The site on this bacterial acylphosphatase posed the problem of gripping a surface with few large side chains to hold. It offered a helix bearing an exposed tryptophan, glycine-rich loops with bare backbone, a pair of prolines and several charged groups around the edge. Every structure and outcome here came from computation, and none was measured.

Target sequence: MSEHRSVAIIVRGRVQGVGYRAWTKGVAEARGLAGTVRNRQDGSVEAHLAGPAEAVAAVIEACRQGPPGARVEDLTVSDRAASSPAAGTRGVQILPTA

Starting binder, a 68-residue minibinder: MERVYNLLASFFRKYYGEEFSPEEFESRIEVFREFSEEELKEIVKDLYPEEIYKDDEELKRKFEEVLQ

The predicted pose of the binder on its target:
Amino acid sequence: MSEHRSVAIIVRGRVQGVGYRAWTKGVAEARGLAGTVRNRQDGSVEAHLAGPAEAVAAVIEACRQGPPGARVEDLTVSDRAASSPAAGTRGVQILPTA
Amino acid sequence: MERVYNLLASFFRKYYGEEFSPEEFESRIEVFREFSEEELKEIVKDLYPEEIYKDDEELKRKFEEVLQ
Repeated sequence: MSEHRSVAIIVRGRVQGVGYRAWTKGVAEARGLAGTVRNRQDGSVEAHLAGPAEAVAAVIEACRQGPPGARVEDLTVSDRAASSPAAGTRGVQILPTA
Repeated sequence: MERVYNLLASFFRKYYGEEFSPEEFESRIEVFREFSEEELKEIVKDLYPEEIYKDDEELKRKFEEVLQ
């Protein structure tokens, strides 16, 4: 049985305006993760991802690279308490800038 | 499908290609081959704050065609 992991990550660097949010959505959904991703007003990208622990770890490592235009300077990970995805919701949603 | 991929590759090569070796750039671009056409269109949407290419009218037109 794979363990379930829920994380919040904050990605800093040249990560806005380069397709980072949509790229993150695509790689995370390919691994069966659910969650959200959004730009923050301070220039960072925030993602909340949940799913099998190995898939979460793999997506975090992919996020250190990002799409071809990204230059990730810092990525912080905070483990979150286990959370249920909203009922009937799967996949990763791109949210408005906060 | 092949058209949206080529548009993205061309955009990234034009505006970011010099930042990576050709091998590193191609490695990053190849990840897009795993994406569906809808996922590639989402990336185009995410790129459409147009600061870096706002004077590139041909590119803007191609992005808009993809997004219709």

At the start, binder F12, F20, F25, R28, I29 and F32 surrounded target P68. Binder F32, F35 and I43 met target W23, while binder E19 and D46 formed salt bridges with target arginines. All swaps were in the binder, and each mutant was built on and compared with the incumbent, the best design up to then.

The first mutant was F20Y/R28M/F35Q/D46L. Predicted verdict: a greatly impaired binder. It could not be placed reliably on the target. R28M removed a side chain that hydrogen-bonded to the backbone of target Q65, P67 and A70, F35Q took a ring off the target helix, and D46L removed the salt bridge to target R21. Any of these could have mattered.

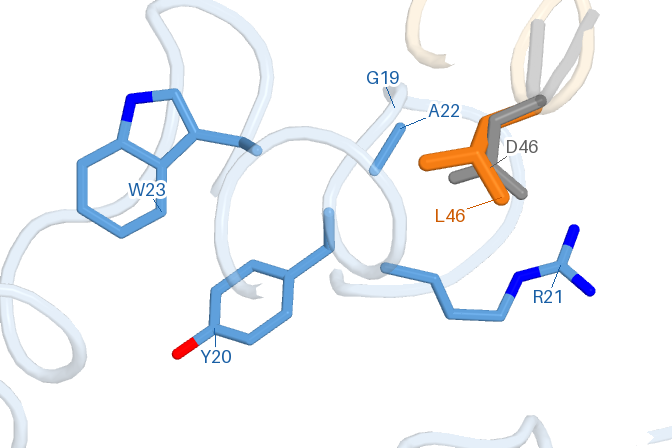
D46L laid onto the incumbent's pose near target R21 and A22, with the old side chain gray, the new one orange and target residues blue. The close-ups each come from a single predicted structure, whose polar contacts are dashed; the text follows the consensus of the predictions, so the two can differ.

Relative to the incumbent, Y16D/F20M made a poorer predicted binder, again without a dependable pose. Binder Y16 had lain against target R14, V18 and G69, and F20 against target P68. Losing both rings probably left these loops poorly covered.

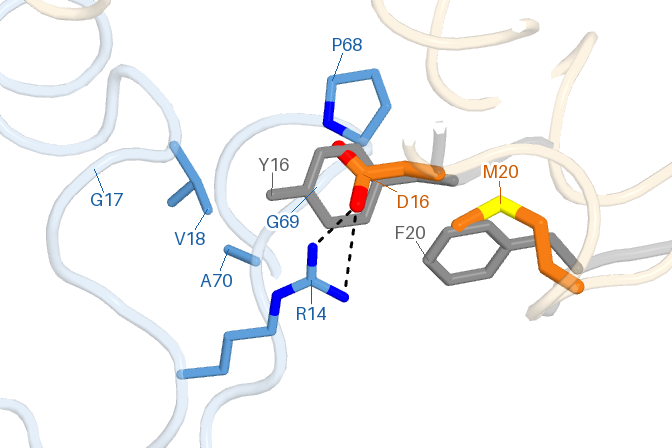
Y16D and F20M near target R14, V18, P68 and G69.

For F25Y/D46E, the interface was predicted to bind about as before. Binder Y25 kept the contact with target P68. The longer E46 retained the salt bridge to target R21 and hydrogen-bonded to the backbone from target G19 through A22, but the extra bonds brought no evident gain.

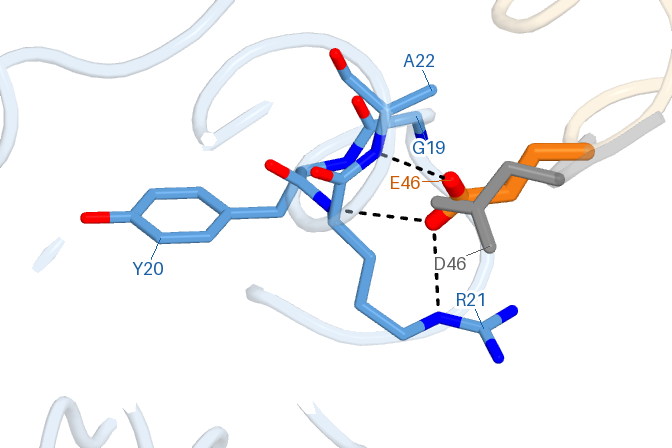
D46E beside target G19, Y20, R21 and A22.

Next came E19I/F20Y/F25I/E42P. Computed verdict: a severely impaired binder, with no trustworthy pose. E19I removed salt bridges to target R14 and R71, and E42P put a proline into the binder's third helix. Both were plausible causes, though neither could be separated from the two swaps beside target P68.

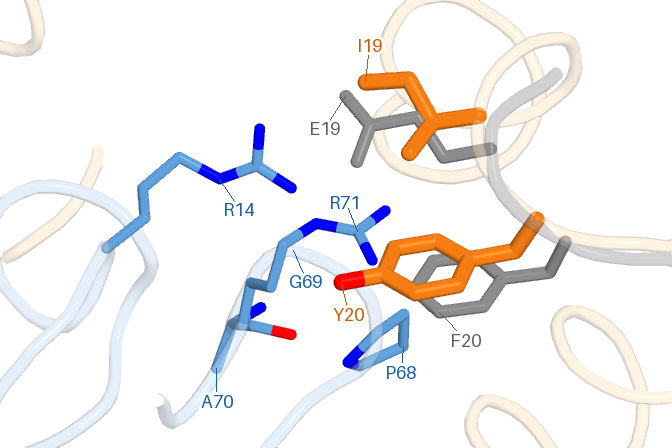
F20Y and E19I laid onto the incumbent's pose near target R14, P68 and R71.

Against the incumbent, F20Y/S27R/E39T/I43V gave a better predicted binder, and all four swaps were carried forward. Binder E39 had sat near the like-charged target E29, so neutral threonine probably relieved a repulsion. Binder Y20 stayed on target P68, V43 kept target A22 but lost W23, and R27 made no lasting contact. No single swap could claim the gain.

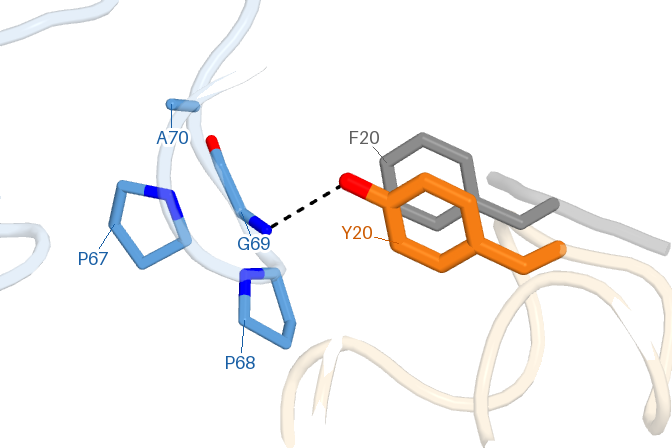
F20Y beside target P67, P68, G69 and A70.

With Y20M/V31F/F35Y/V43I, modelled binding was far weaker. Binder F31 reached target V27 as well as W23, while Y35 gained a hydrogen bond to the target W23 backbone but left V27. Binder M20 still touched target P68, which F32 lost. The added bulk may have crowded the aromatic cluster out of position.

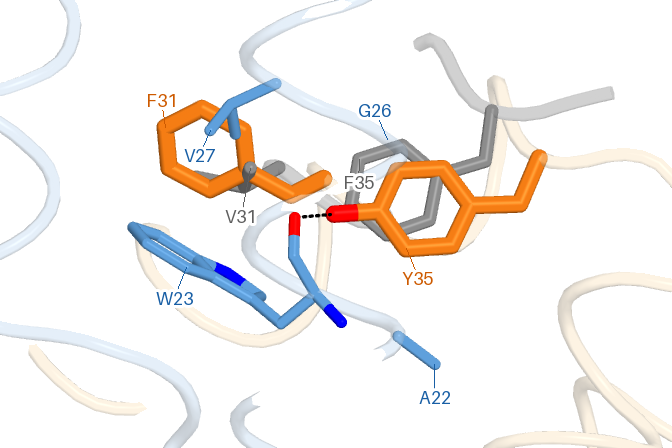
F35Y and V31F beside target W23, G26 and V27.

Y16Q/R28Q/F35I/E42G followed. Predicted verdict: a much impaired binder, whose placement was uncertain. It gave up rings that had covered target G69 and W23, along with the arginine that bonded to the target Q65 backbone. Glycine may also have loosened the binder's third helix.

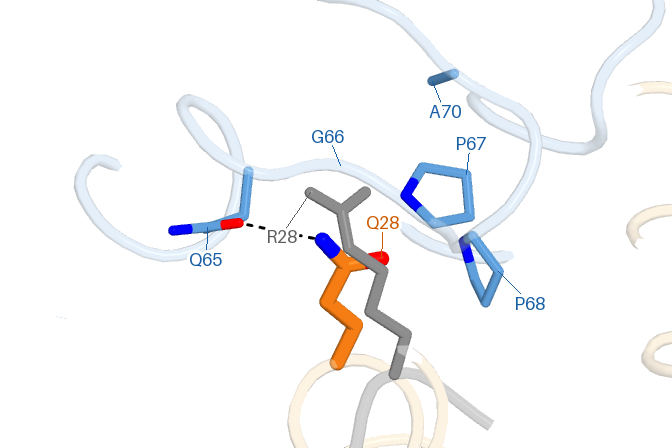
R28Q near target Q65, P67, P68 and A70.

Compared with the incumbent, D46Q/K62A yielded an equivalent predicted binder. Binder Q46 lost the salt bridge to target R21 but still lay against it and bonded to the target A22 backbone. Binder E42 settled against target A22 and I94, and position 62 remained off the interface. The charge at 46 seemed dispensable.

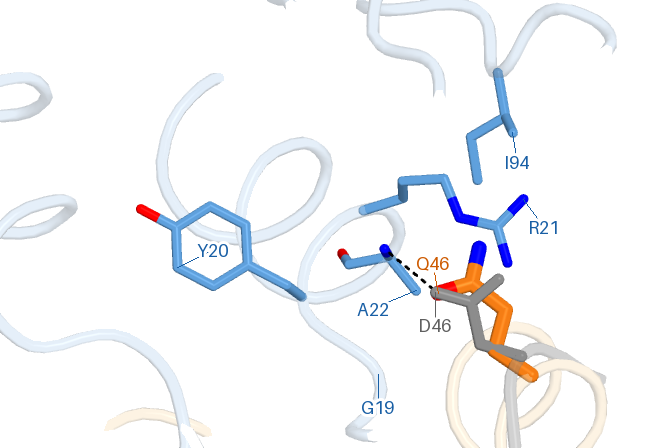
D46Q near target R21, A22 and I94.

For V31I/D46Q, computed binding was essentially unchanged. Binder I31 touched target W23 just as valine had, and Q46 hydrogen-bonded to the backbone of target R21 and A22. A neutral amide could apparently satisfy this exposed backbone in place of a carboxylate.

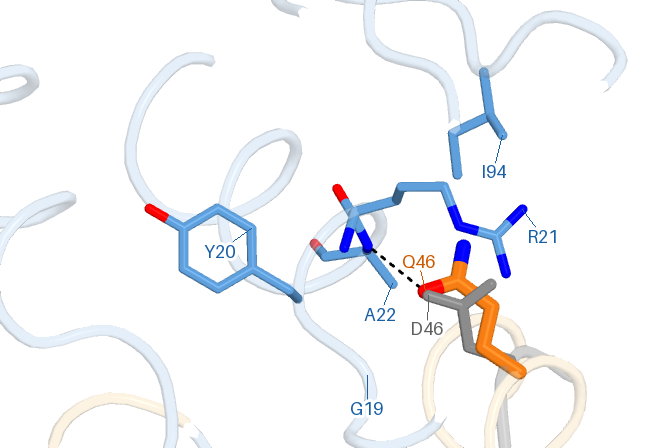
D46Q alongside target G19, Y20, R21 and A22.

Then came E19V/F35L. Modelled verdict: a heavily impaired binder. Binder V19 lost the salt bridge to target R14, and L35 kept target G26 and V27 but no longer reached W23. Leucine preserved the hydrophobicity without the broad ring, which may have mattered, although the lost charge pair could equally have been responsible.

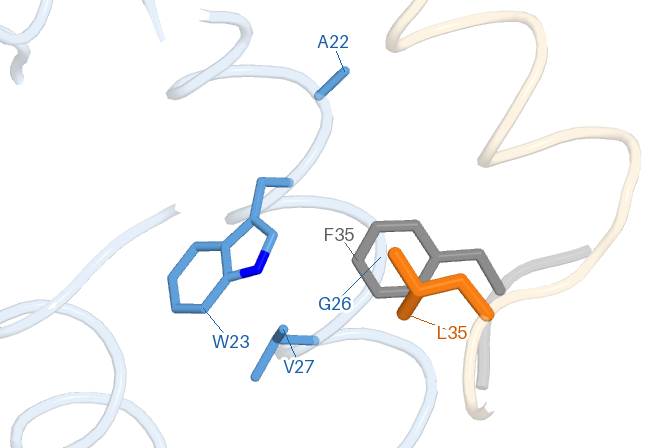
F35L beside target W23, G26 and V27.

Relative to the incumbent, F32Y/L59F was expected to bind about equally well. Binder Y32 spanned target W23 and P68 as phenylalanine had, and position 59 stayed clear of the target. Binder Y53 gained a bond to the target G17 backbone, while F25 and V31 lost their contacts with target P68 and W23, respectively.

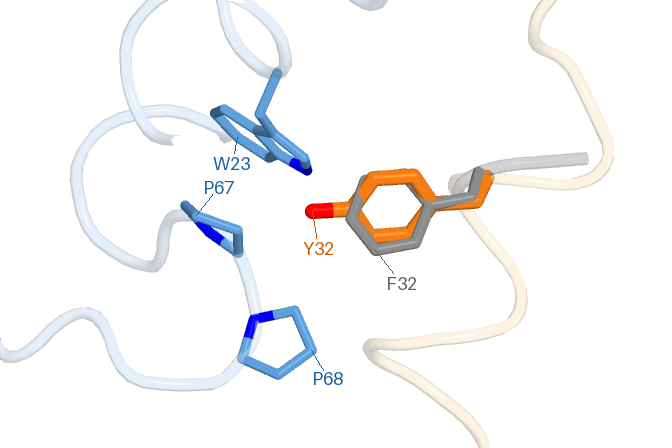
F32Y with target W23, P67 and P68.

For D46Q/E50G, the interface was predicted to bind better, and this mutant became the incumbent. Binder Q46 again traded the salt bridge for neutral contact with target R21 and A22. Binder E50 had only grazed target G17, and glycine made no steady contact. Since D46Q had twice appeared without a gain, E50G or the pairing probably helped, perhaps by easing the binder's loop. The contacts did not explain it.

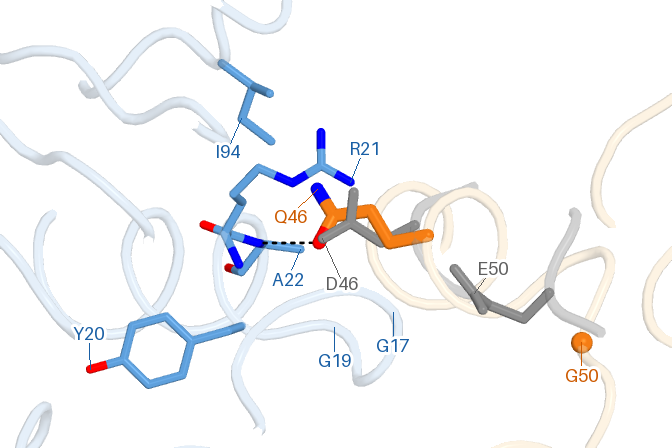
D46Q and E50G near target G17, R21 and A22.

The next mutant was F25I/F32Y. Computed verdict: an improved binder, so both swaps were kept. Binder I25 still met target P68, Y32 spanned target W23 and P68, and V31 drew back from target W23. F32Y had brought no gain alongside L59F, so the smaller residue at 25 may have let the tyrosine fit better, though the contacts showed no clear cause.

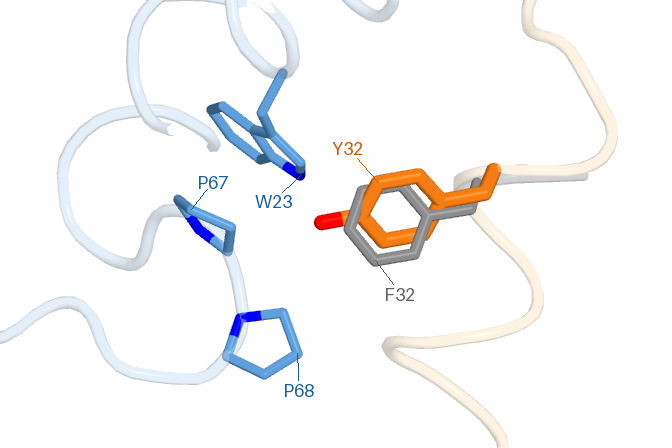
F32Y near target W23 and P68.

Against the incumbent, R27F/F35E made a far poorer predicted binder that found no reliable pose. Binder R27 had by then acquired a hydrogen bond to target Q65, which phenylalanine could not make. E35 placed a charge where a ring had covered target W23, G26 and V27, probably a costly exchange on so nonpolar a patch.

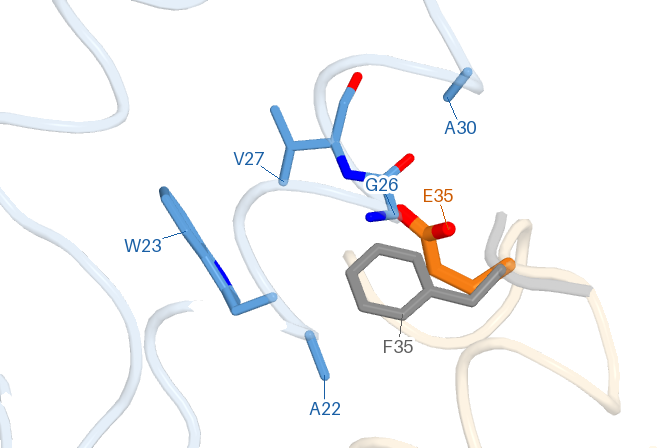
F35E laid onto the incumbent's pose beside target W23, G26 and V27.

With R27S/V31T/Y32L/Q46D, expected binding fell sharply. Binder S27 lost target Q65, and L32 left target P68 and only brushed W23. Binder T31 leaned against target W23 and D46 restored the salt bridge to target R21, but these did not compensate.

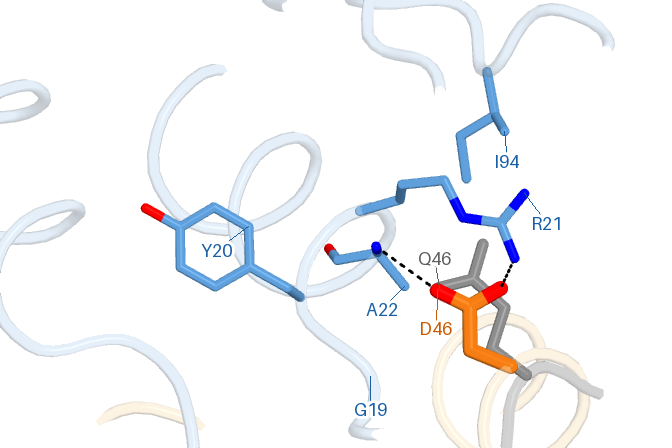
Q46D near target G19, R21 and A22.

Y20F/Y32F/E42L/V43A came next. Predicted verdict: a badly impaired binder, with its position unresolved. Y20F removed the hydroxyl that could account for a bond to the target G69 backbone, and E42L and V43A altered the surface facing target A22. Both phenylalanines had been tolerated earlier, which cast some suspicion on the swaps at 42 and 43.

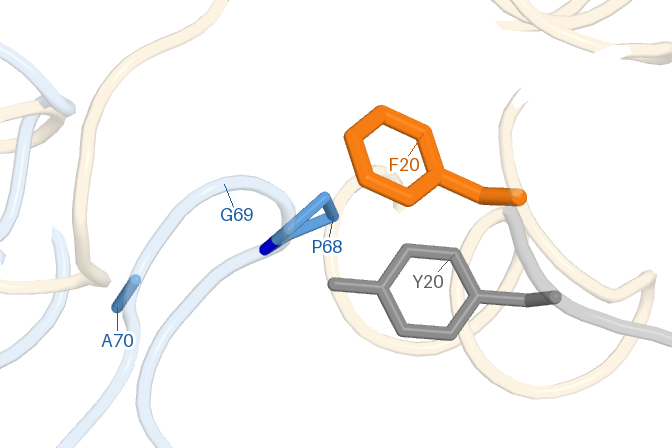
Y20F laid onto the incumbent's pose near target P68, G69 and A70.

Relative to the incumbent, E24S/Y32L produced a much poorer modelled binder. Binder S24 lost the hydrogen bond to target Q65, and L32 again left target P68 and scarcely reached W23. This suggested that a ring was needed to span the two, although both leucine mutants had also lost a bond to target Q65.

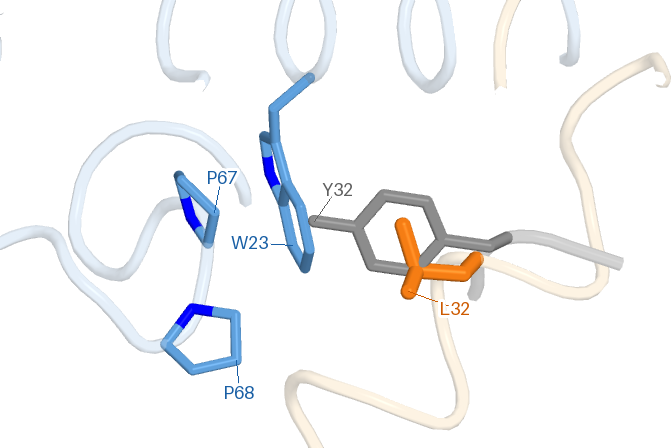
Y32L with target W23, P67 and P68.

The best design overall carried F20Y/F25I/S27R/F32Y/E39T/I43V/D46Q/E50G. It was predicted to bind far better than the starting binder, through a confidently modelled interface.

Final binder: MERVYNLLASFFRKYYGEEYSPEEIERRIEVYREFSEETLKEVVKQLYPGEIYKDDEELKRKFEEVLQ

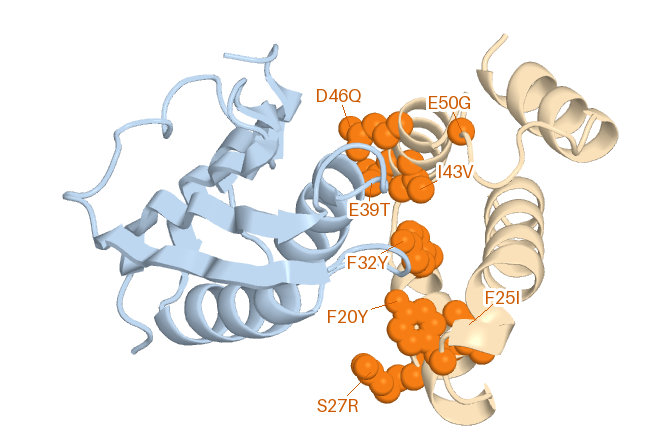
The final complex, with the target pale blue, the binder pale orange and side chains that differ from the start as orange spheres.

The predictions favored a binder that enclosed target P68 and covered target W23. Binder F12, Y16, Y20, I25 and R28 surrounded the proline, and an aromatic ring at 32 linked it to the tryptophan. Phenylalanine at 35 covered target W23, G26 and V27. Every mutant that replaced it fared far worse, though always with other swaps present.

Around this core, the models favored hydrogen-bonding side chains: binder Y20 for the target G69 backbone, E24 and R27 for target Q65, and Q46 for the target A22 backbone, with no need for a salt bridge to target R21. The best combination also had neutral threonine at 39, valine at 43 and glycine at 50. The predictions argued for avoiding leucine at 32, an acid beside target E29, proline or glycine at helical position 42, and the loss of binder Y16, E19 or R28, although none of these effects was isolated.